The surface this minibinder covers on the phage protein Gp37 is a patch of β-strands bordered by loops and a short stretch of helix, with hydrophobic and polar side chains side by side. Nothing here has been measured: every structure and every outcome is computed.

Target sequence: MTTLADIQAAMVATIKDKLPKLKTCEVHEGRFDANELKRVAGRCPAVYIACLGVGQPINEGSTFAPLRWGAFVVTKDAPRSDRNSQALNLVQAVNVILAAQAWGLDETRSEPERVTSQNLFSTSTSAQGVSMWAVTWTQEFQLDSGLDWDSLNDFLSAAGDSTTTDGAAITTQQTLPGATS

Starting binder, 69 residues: STEEEIDELINEALKLFMEFLRDPDSEGDNAKIKIELDGKTEYTFSELQAYFEEKLEKLEKKLEEEKAQ

Predicted starting complex, target first:
């Protein structure tokens, strides 16, 4: 079963493969505030991948939905490169990566569509002078590919508590994909 | 403090930008967000960005002046 988190991780893996010199490329929840910008300023140049929304599912033999995604490009000044030049180069690279991109997933049902790139802002103060851009797109994915209700319920048991009703949670932690310590 | 004012402005800006980016009807240059800022009640993304950049630039300049003293 391929989860939305697996889809997000595949996007990160693809971008890391194309842009191996990024200091940081990670999944993200898509919520940024001043404290988060201070944290990410020490990790630039960075690209963060977030799922921004799951649109109305469509049922035509399988279940799929349009998903809205964002790549958040965060840069800061460096001795030989200003943050604006870095940001524009990375935004350009992300747009090129998105062209006809399927992320190596069978679940992908469309090319990236409605691609928009927007400068959010630039600061020079306690956020250590970061520039932040968002590249956003919509892309359809199959949601029910290889669906395994037992694996999904095993995940829920492990995430809830290792001491719940049947004691099976310890066994299921060994099989959870993407479960980390 | 001026640093706290900057952080509060950044928080407000990011909140509004993320609401804009999450809204499936807000893509493209023609989308507008309804918010009252300084007597204006509707903003495109570019207008909202310019509003916050101007205010942020003023606060950052003020902070630089305070540090020079």
């Amino acid at each position: 079963m391929t989860t939305l988190a697996d889809i997000q991780a595949a996007m990160v893996a693809t971008i890391k493969d194309k842009l191996p010199k990024l200091k940081t490329c990670e999944v993200h929840e898509g919520r940024f505030d001043a404290n988060e910008l201070k944290r990410v300023a020490g990790r630039c140049p960075a690209v963060y991948i977030a799922c921004l929304g799951v649109g109305q599912p469509i049922n035509e033999g399988s279940t799929f939905a349009p998903l809205r995604w964002g790549a958040f490009v965060v840069t800061k000044d460096a001795p030989r490169s200003d943050r604006n030049s870095q940001a524009l180069n990375l935004v350009q690279a992300v747009n090129v990566i998105l062209a006809a991109q399927a992320w190596g997933l069978d679940e992908t049902r469309s090319e990236p569509e409605r691609v928009t790139s927007q400068n959010l802002f630039s600061t020079s103060t306690s956020a250590q002078g970061v520039s932040m851009w968002a590249v956003t797109w919509t892309q359809e994915f199959q949601l029910d590919s290889g669906l395994d209700w037992d694996s999904l319920n095993d995940f829920l048991s492990a995430a809830g508590d290792s001491t719940t009703t049947d004691g099976a949670a310890i066994t299921t932690q060994q099989t959870l994909p993407g479960a980390t310590s | 403090s001026t640093e706290e004012e900057i952080d509060e402005l950044i928080n407000e800006a990011l909140k509004l930008f993320m609401e804009f980016l999450r809204d499936p009807d807000s893509e493209g240059d023609n989308a507008k967000i309804k918010i009252e800022l300084d007597g204006k009640t509707e903003y495109t993304f570019s207008e909202l960005q310019a509003y916050f950049e101007e205010k942020l630039e003023k606060l950052e300049k003020k902070l630089e002046e305070e540090k020079a003293q």

At the start, the binder's first helix lays I10, L14, F17, M18 and L21 across a patch that includes target A34, F72, L120 and F121. Its second helix reaches target R114, and its third follows the target from Q118 to T125.

What happens with E27L/E60D, in the second and third helices?

Prediction: Binding is predicted to be far weaker. Binder E27 starts in a salt bridge with target R114, and E60 rests against target T125. The variant has no reliable placement, so neither change can be singled out. The starting design remains the running best.

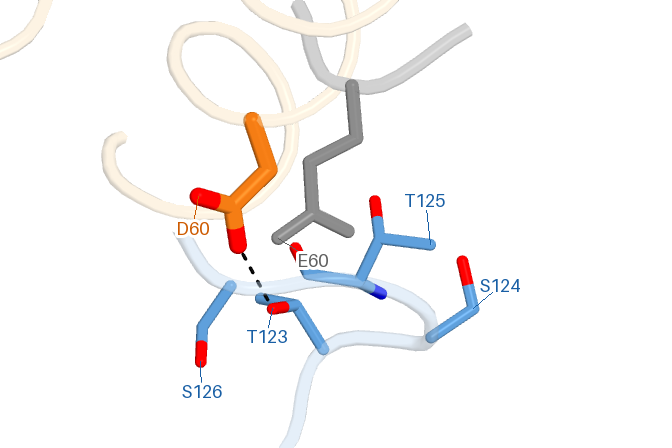
E60D near target T123 to S126, with the old side chain in gray, the new one in orange and target residues in blue. Here and below, any dashes link polar atoms that lie close in one sampled model; the text follows the consensus of the predictions, so the two can differ.

How does F45Y/L56V in the third helix fare?

Prediction: The modelled interface deteriorates. Binder F45 lies against target Q118, N119 and L120, whereas tyrosine hydrogen-bonds to the N119 backbone instead. Position 56 only grazes the target either way. Lost ring packing is a plausible cause, though the changes are not tested separately.

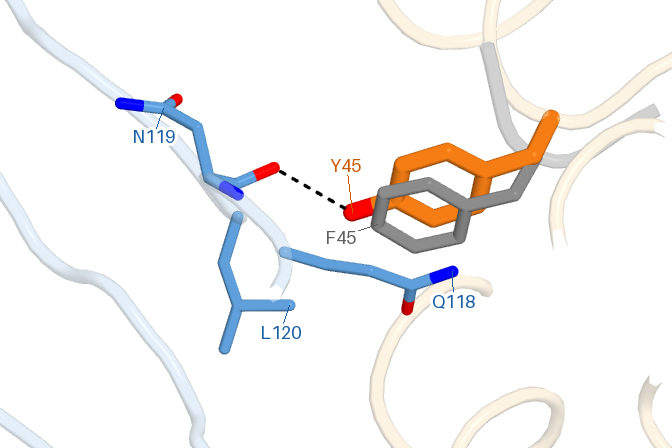
F45Y beside target Q118, N119 and L120.

What does reversing a charge with E27K do?

Prediction: Predicted affinity falls sharply. The binder loses the glutamate that pairs with target R114, and no dependable binding arrangement emerges. Lysine and arginine are both positive, so repulsion is a reasonable inference.

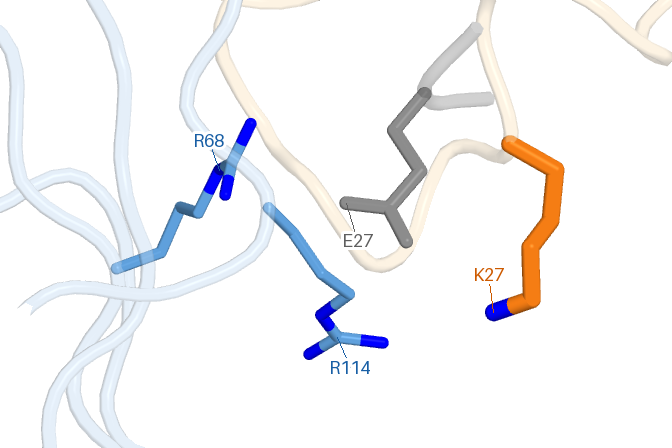
E27K laid onto the earlier design's pose, near target R68 and R114.

And L16A/E60L?

Prediction: Predicted binding is about the same. Binder position 16 makes no lasting contact before or after. Leucine at 60 gives up packing against target T125 and just brushes T123 and A127, while binder E53 gains a hydrogen bond to target S122. Neither change is kept.

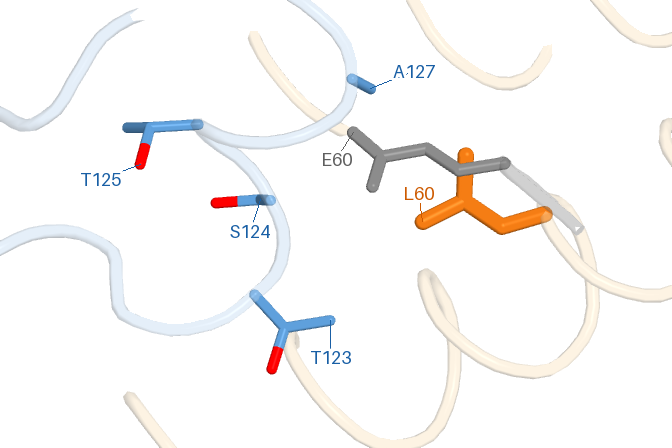
E60L beside target T123, S124, T125 and A127.

What comes of L21N/Q49T, in the first and third helices?

Prediction: The pair is predicted to impair binding severely. Binder L21 nestles among target F72, L120 and A134, but asparagine only skims other residues. Threonine at 49 loses the hydrogen bond to the backbone of target N119. The binder shifts, and its R22 lets go of target G30. A polar amide probably suits the hydrophobic site poorly, although either change could contribute.

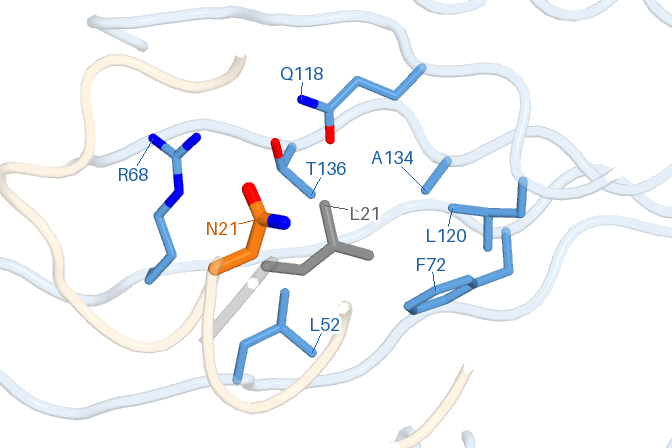
L21N among target residues including F72, L120 and A134.

What about Q49H on its own?

Prediction: Predicted affinity increases, and this design becomes the running best. Where glutamine bonds to the backbone of target N119, histidine both hydrogen-bonds to N119 and leans on L120. A ring with polar nitrogens seems well matched to these neighbours. Elsewhere, the backbone of binder L21 bonds to target R68 and binder D25 pairs with target R114, while binder R22 loses its bond to target G30.

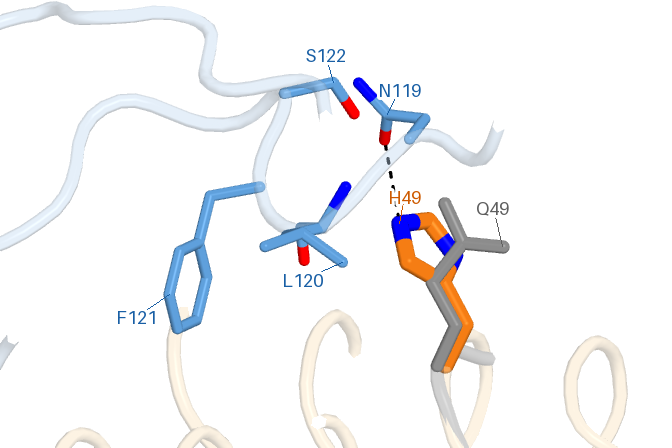
Q49H beside target N119, L120, F121 and S122.

How does the Q49H design respond to E60N?

Prediction: The modelled interface holds about level. Both side chains hydrogen-bond to the backbone of target T125. Packing moves from target S124 and T125 to A127, and binder E53 settles against T125. The negative charge appears dispensable, but the running best retains E60.

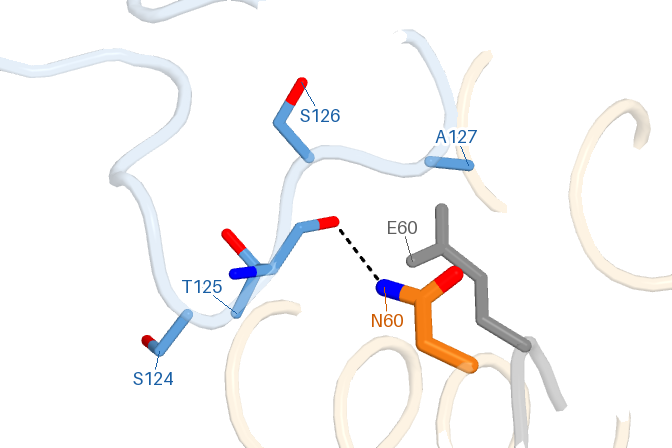
E60N along target S124, T125, S126 and A127.

What is the effect of M18A/P24Q?

Prediction: Predicted binding is much weaker. Beforehand, binder M18 sits against target F72, and P24 lightly touches target R68, R114 and T138. Afterwards the binder cannot be placed with confidence. Losing methionine's bulk or proline's backbone restraint could each be responsible.

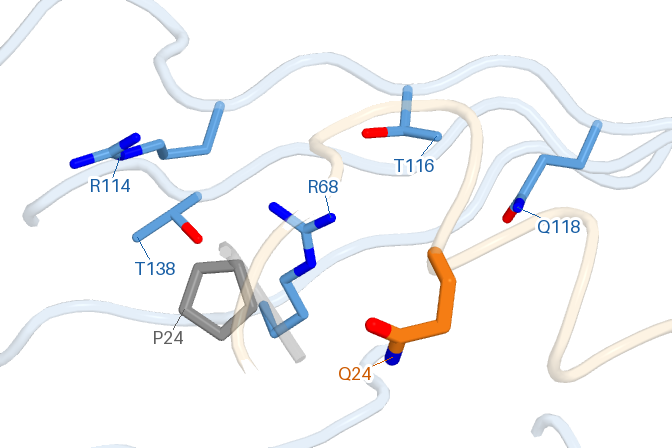
P24Q laid onto the earlier design's pose, near target residues including R68, R114 and T138.

Where does F17Y/E27L lead?

Prediction: The modelled interface improves, and both changes join the running best. Tyrosine at 17 keeps phenylalanine's contacts with target L120 and F121. Binder E27, by now only grazing target R114, gives way to a leucine lying against target T116 and Q118. That added packing may help, but the credit cannot be divided. E27L also appeared in the first design, so its effect may depend on the changes around it.

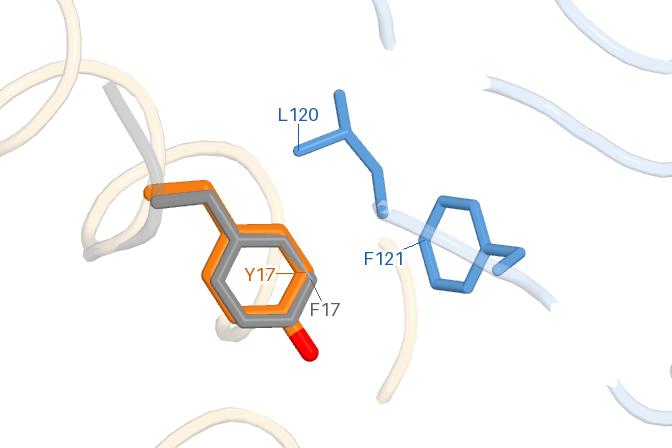
F17Y beside target L120 and F121.

What follows from Y17F/H49N?

Prediction: Predicted affinity is lower. Asparagine at 49 keeps the hydrogen bonds to the backbone of target N119 and L120 but lacks histidine's packing. Binder F17 and A13 both lose touch with target F121, and binder E60 loses its bond to target S126. Binder L14 gains contact with target L37, apparently too little to compensate.

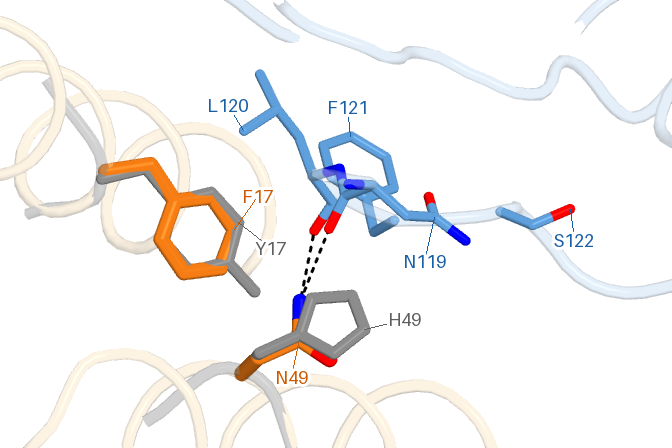
H49N and Y17F with target N119, L120, F121 and S122.

How does I10M/P24F turn out?

Prediction: The modelled interface deteriorates greatly. In the running best, I10 contacts target A34 and F121, and P24 fits against target R68 and R114. The variant finds no convincing position. Both designs that replace P24 fare this way, which suggests that the proline matters, though each carries a second change.

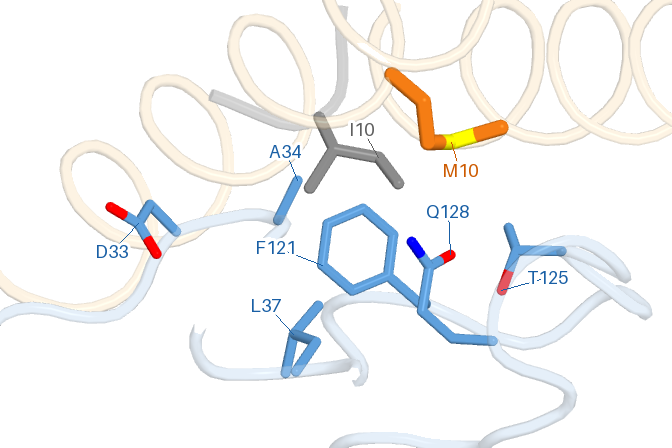
I10M laid onto the earlier design's pose, near target residues including A34, L37 and F121.

And I10V alone?

Prediction: Predicted affinity is essentially unchanged. Valine, also branched and hydrophobic, still reaches target A34 and F121, which probably explains the tolerance. Binder L14 picks up target L37, while binder R22 leaves target L52. The running best keeps isoleucine.

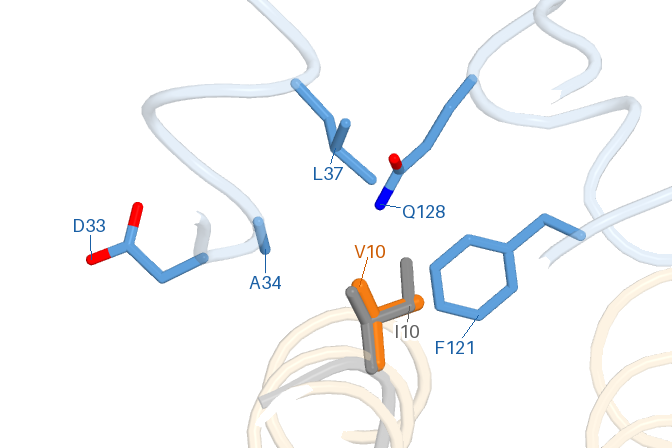
I10V among target D33, A34, L37, F121 and Q128.

What does E60D do by itself?

Prediction: Predicted binding hardly moves, and the change is not kept. The shorter aspartate holds on to the backbone of target S126 but loses T125 and A127. This hints that E60D alone did not cause the first design's result, although the background now differs.

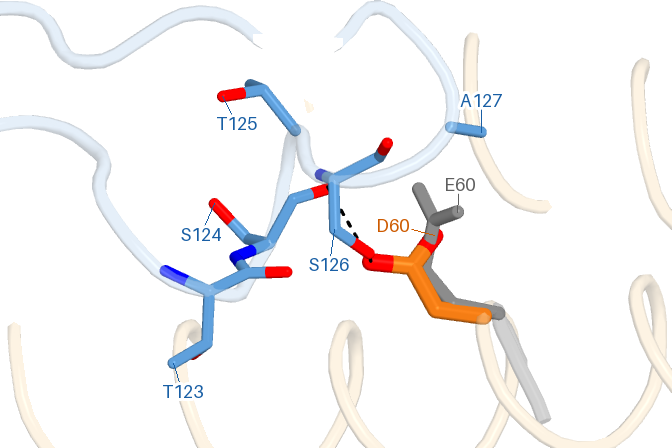
E60D along target T123 to A127.

What happens with L14F/Y17F in the first helix?

Prediction: The modelled interface is about as good as before. Phenylalanine at 14 keeps leucine's contacts with target F32, D33 and F121 and adds M132. Position 17 still meets target L120 and F121, and binder M18 gains target L52. The extra contacts bring no clear benefit, so the running best stands.

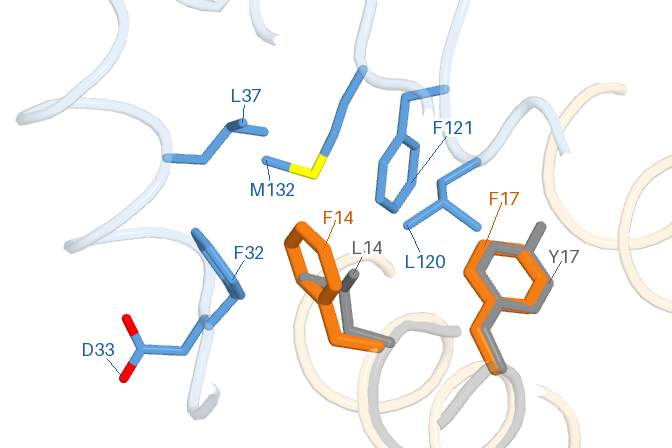
L14F and Y17F with target residues including F32, L120, F121 and M132.

How about L14A/G28V?

Prediction: The pair is predicted to improve binding and is carried forward. Alanine at 14 only brushes target F32 and F121, where leucine packed, while valine at 28 meets target R114, where glycine had no steady partner. Binder M18 moves from target F72 to L52, and binder E53 loses its bond to the backbone of target S122. The new valine contact may outweigh the losses, but neither change is isolated.

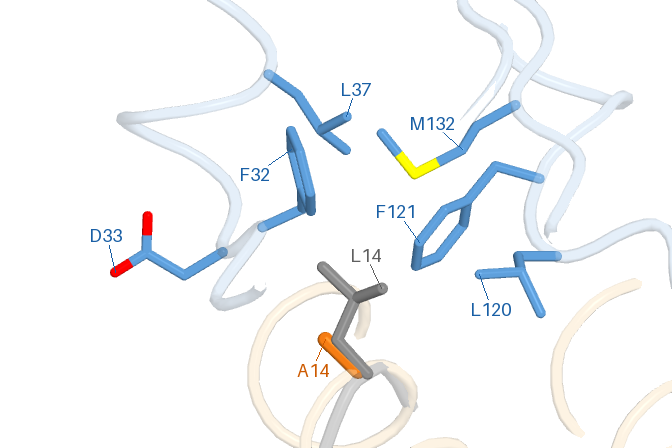
L14A near target residues including F32, D33 and F121.

What does F45Q do?

Prediction: Predicted affinity decreases steeply. The ring of binder F45 covers target Q118 and L120, and with glutamine no trustworthy complex forms in the model. Together with the earlier design containing F45Y, this suggests that the site prefers a fully nonpolar side chain.

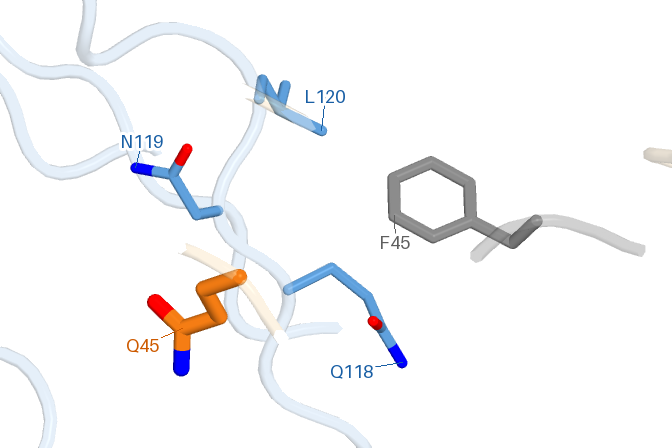
F45Q laid onto the earlier design's pose, beside target Q118, N119 and L120.

And what comes of L27G?

Prediction: Predicted binding is far weaker. Glycine removes the side chain that rests on target T116 and Q118, and the binder's placement becomes uncertain. Lost packing and a floppier second helix are both plausible reasons.

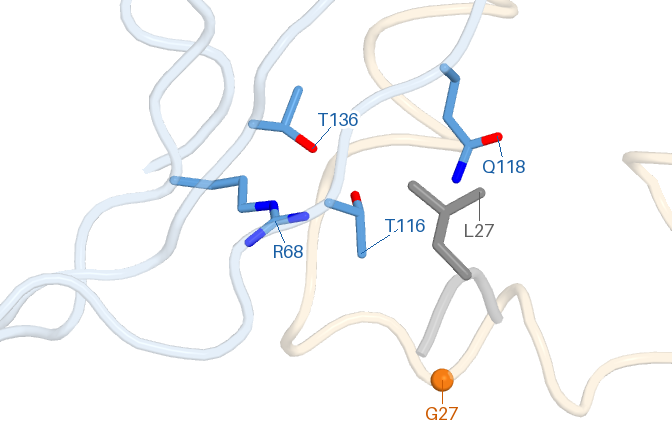
L27G laid onto the earlier design's pose, near target R68, T116, Q118 and T136.

The best design overall is L14A/F17Y/E27L/G28V/Q49H, with a confidently modelled interface and far stronger predicted binding than the start.

Final sequence: STEEEIDELINEAAKLYMEFLRDPDSLVDNAKIKIELDGKTEYTFSELHAYFEEKLEKLEKKLEEEKAQ

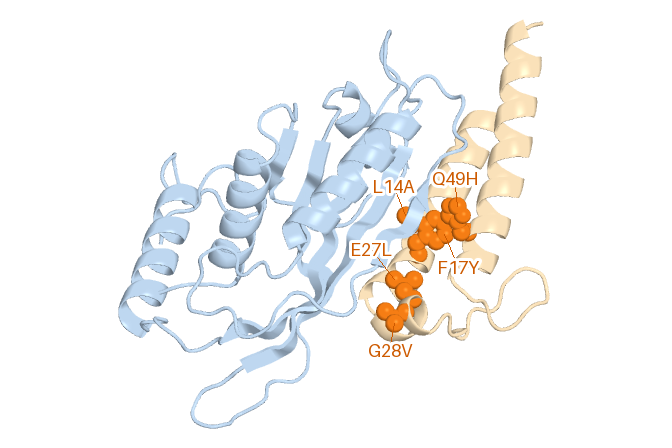
The final complex, with the target in pale blue, the binder in pale orange and side chains that differ from the start as orange spheres.

So what does Gp37 want from a binder? The predictions favor a hydrophobic centre around target L120 and F121. On the binder, that means a branched side chain at 10, an aromatic ring at 17, phenylalanine at 45, and a leucine at 21 that also reaches target F72 and A134. At binder position 49 they favor histidine, which combines packing with hydrogen bonding to target N119.

In the second helix, the favored arrangement puts L27 against target T116 and Q118 and surrounds target R114 with binder P24, V28 and the acidic D25 and D29. Binder positions 14 and 60 appear forgiving and accept quite different side chains.

The predictions argue against lysine or glycine at binder position 27 and glutamine at 45. Less certainly, because the evidence comes from paired changes, they also argue against making position 21 polar or replacing the proline at 24.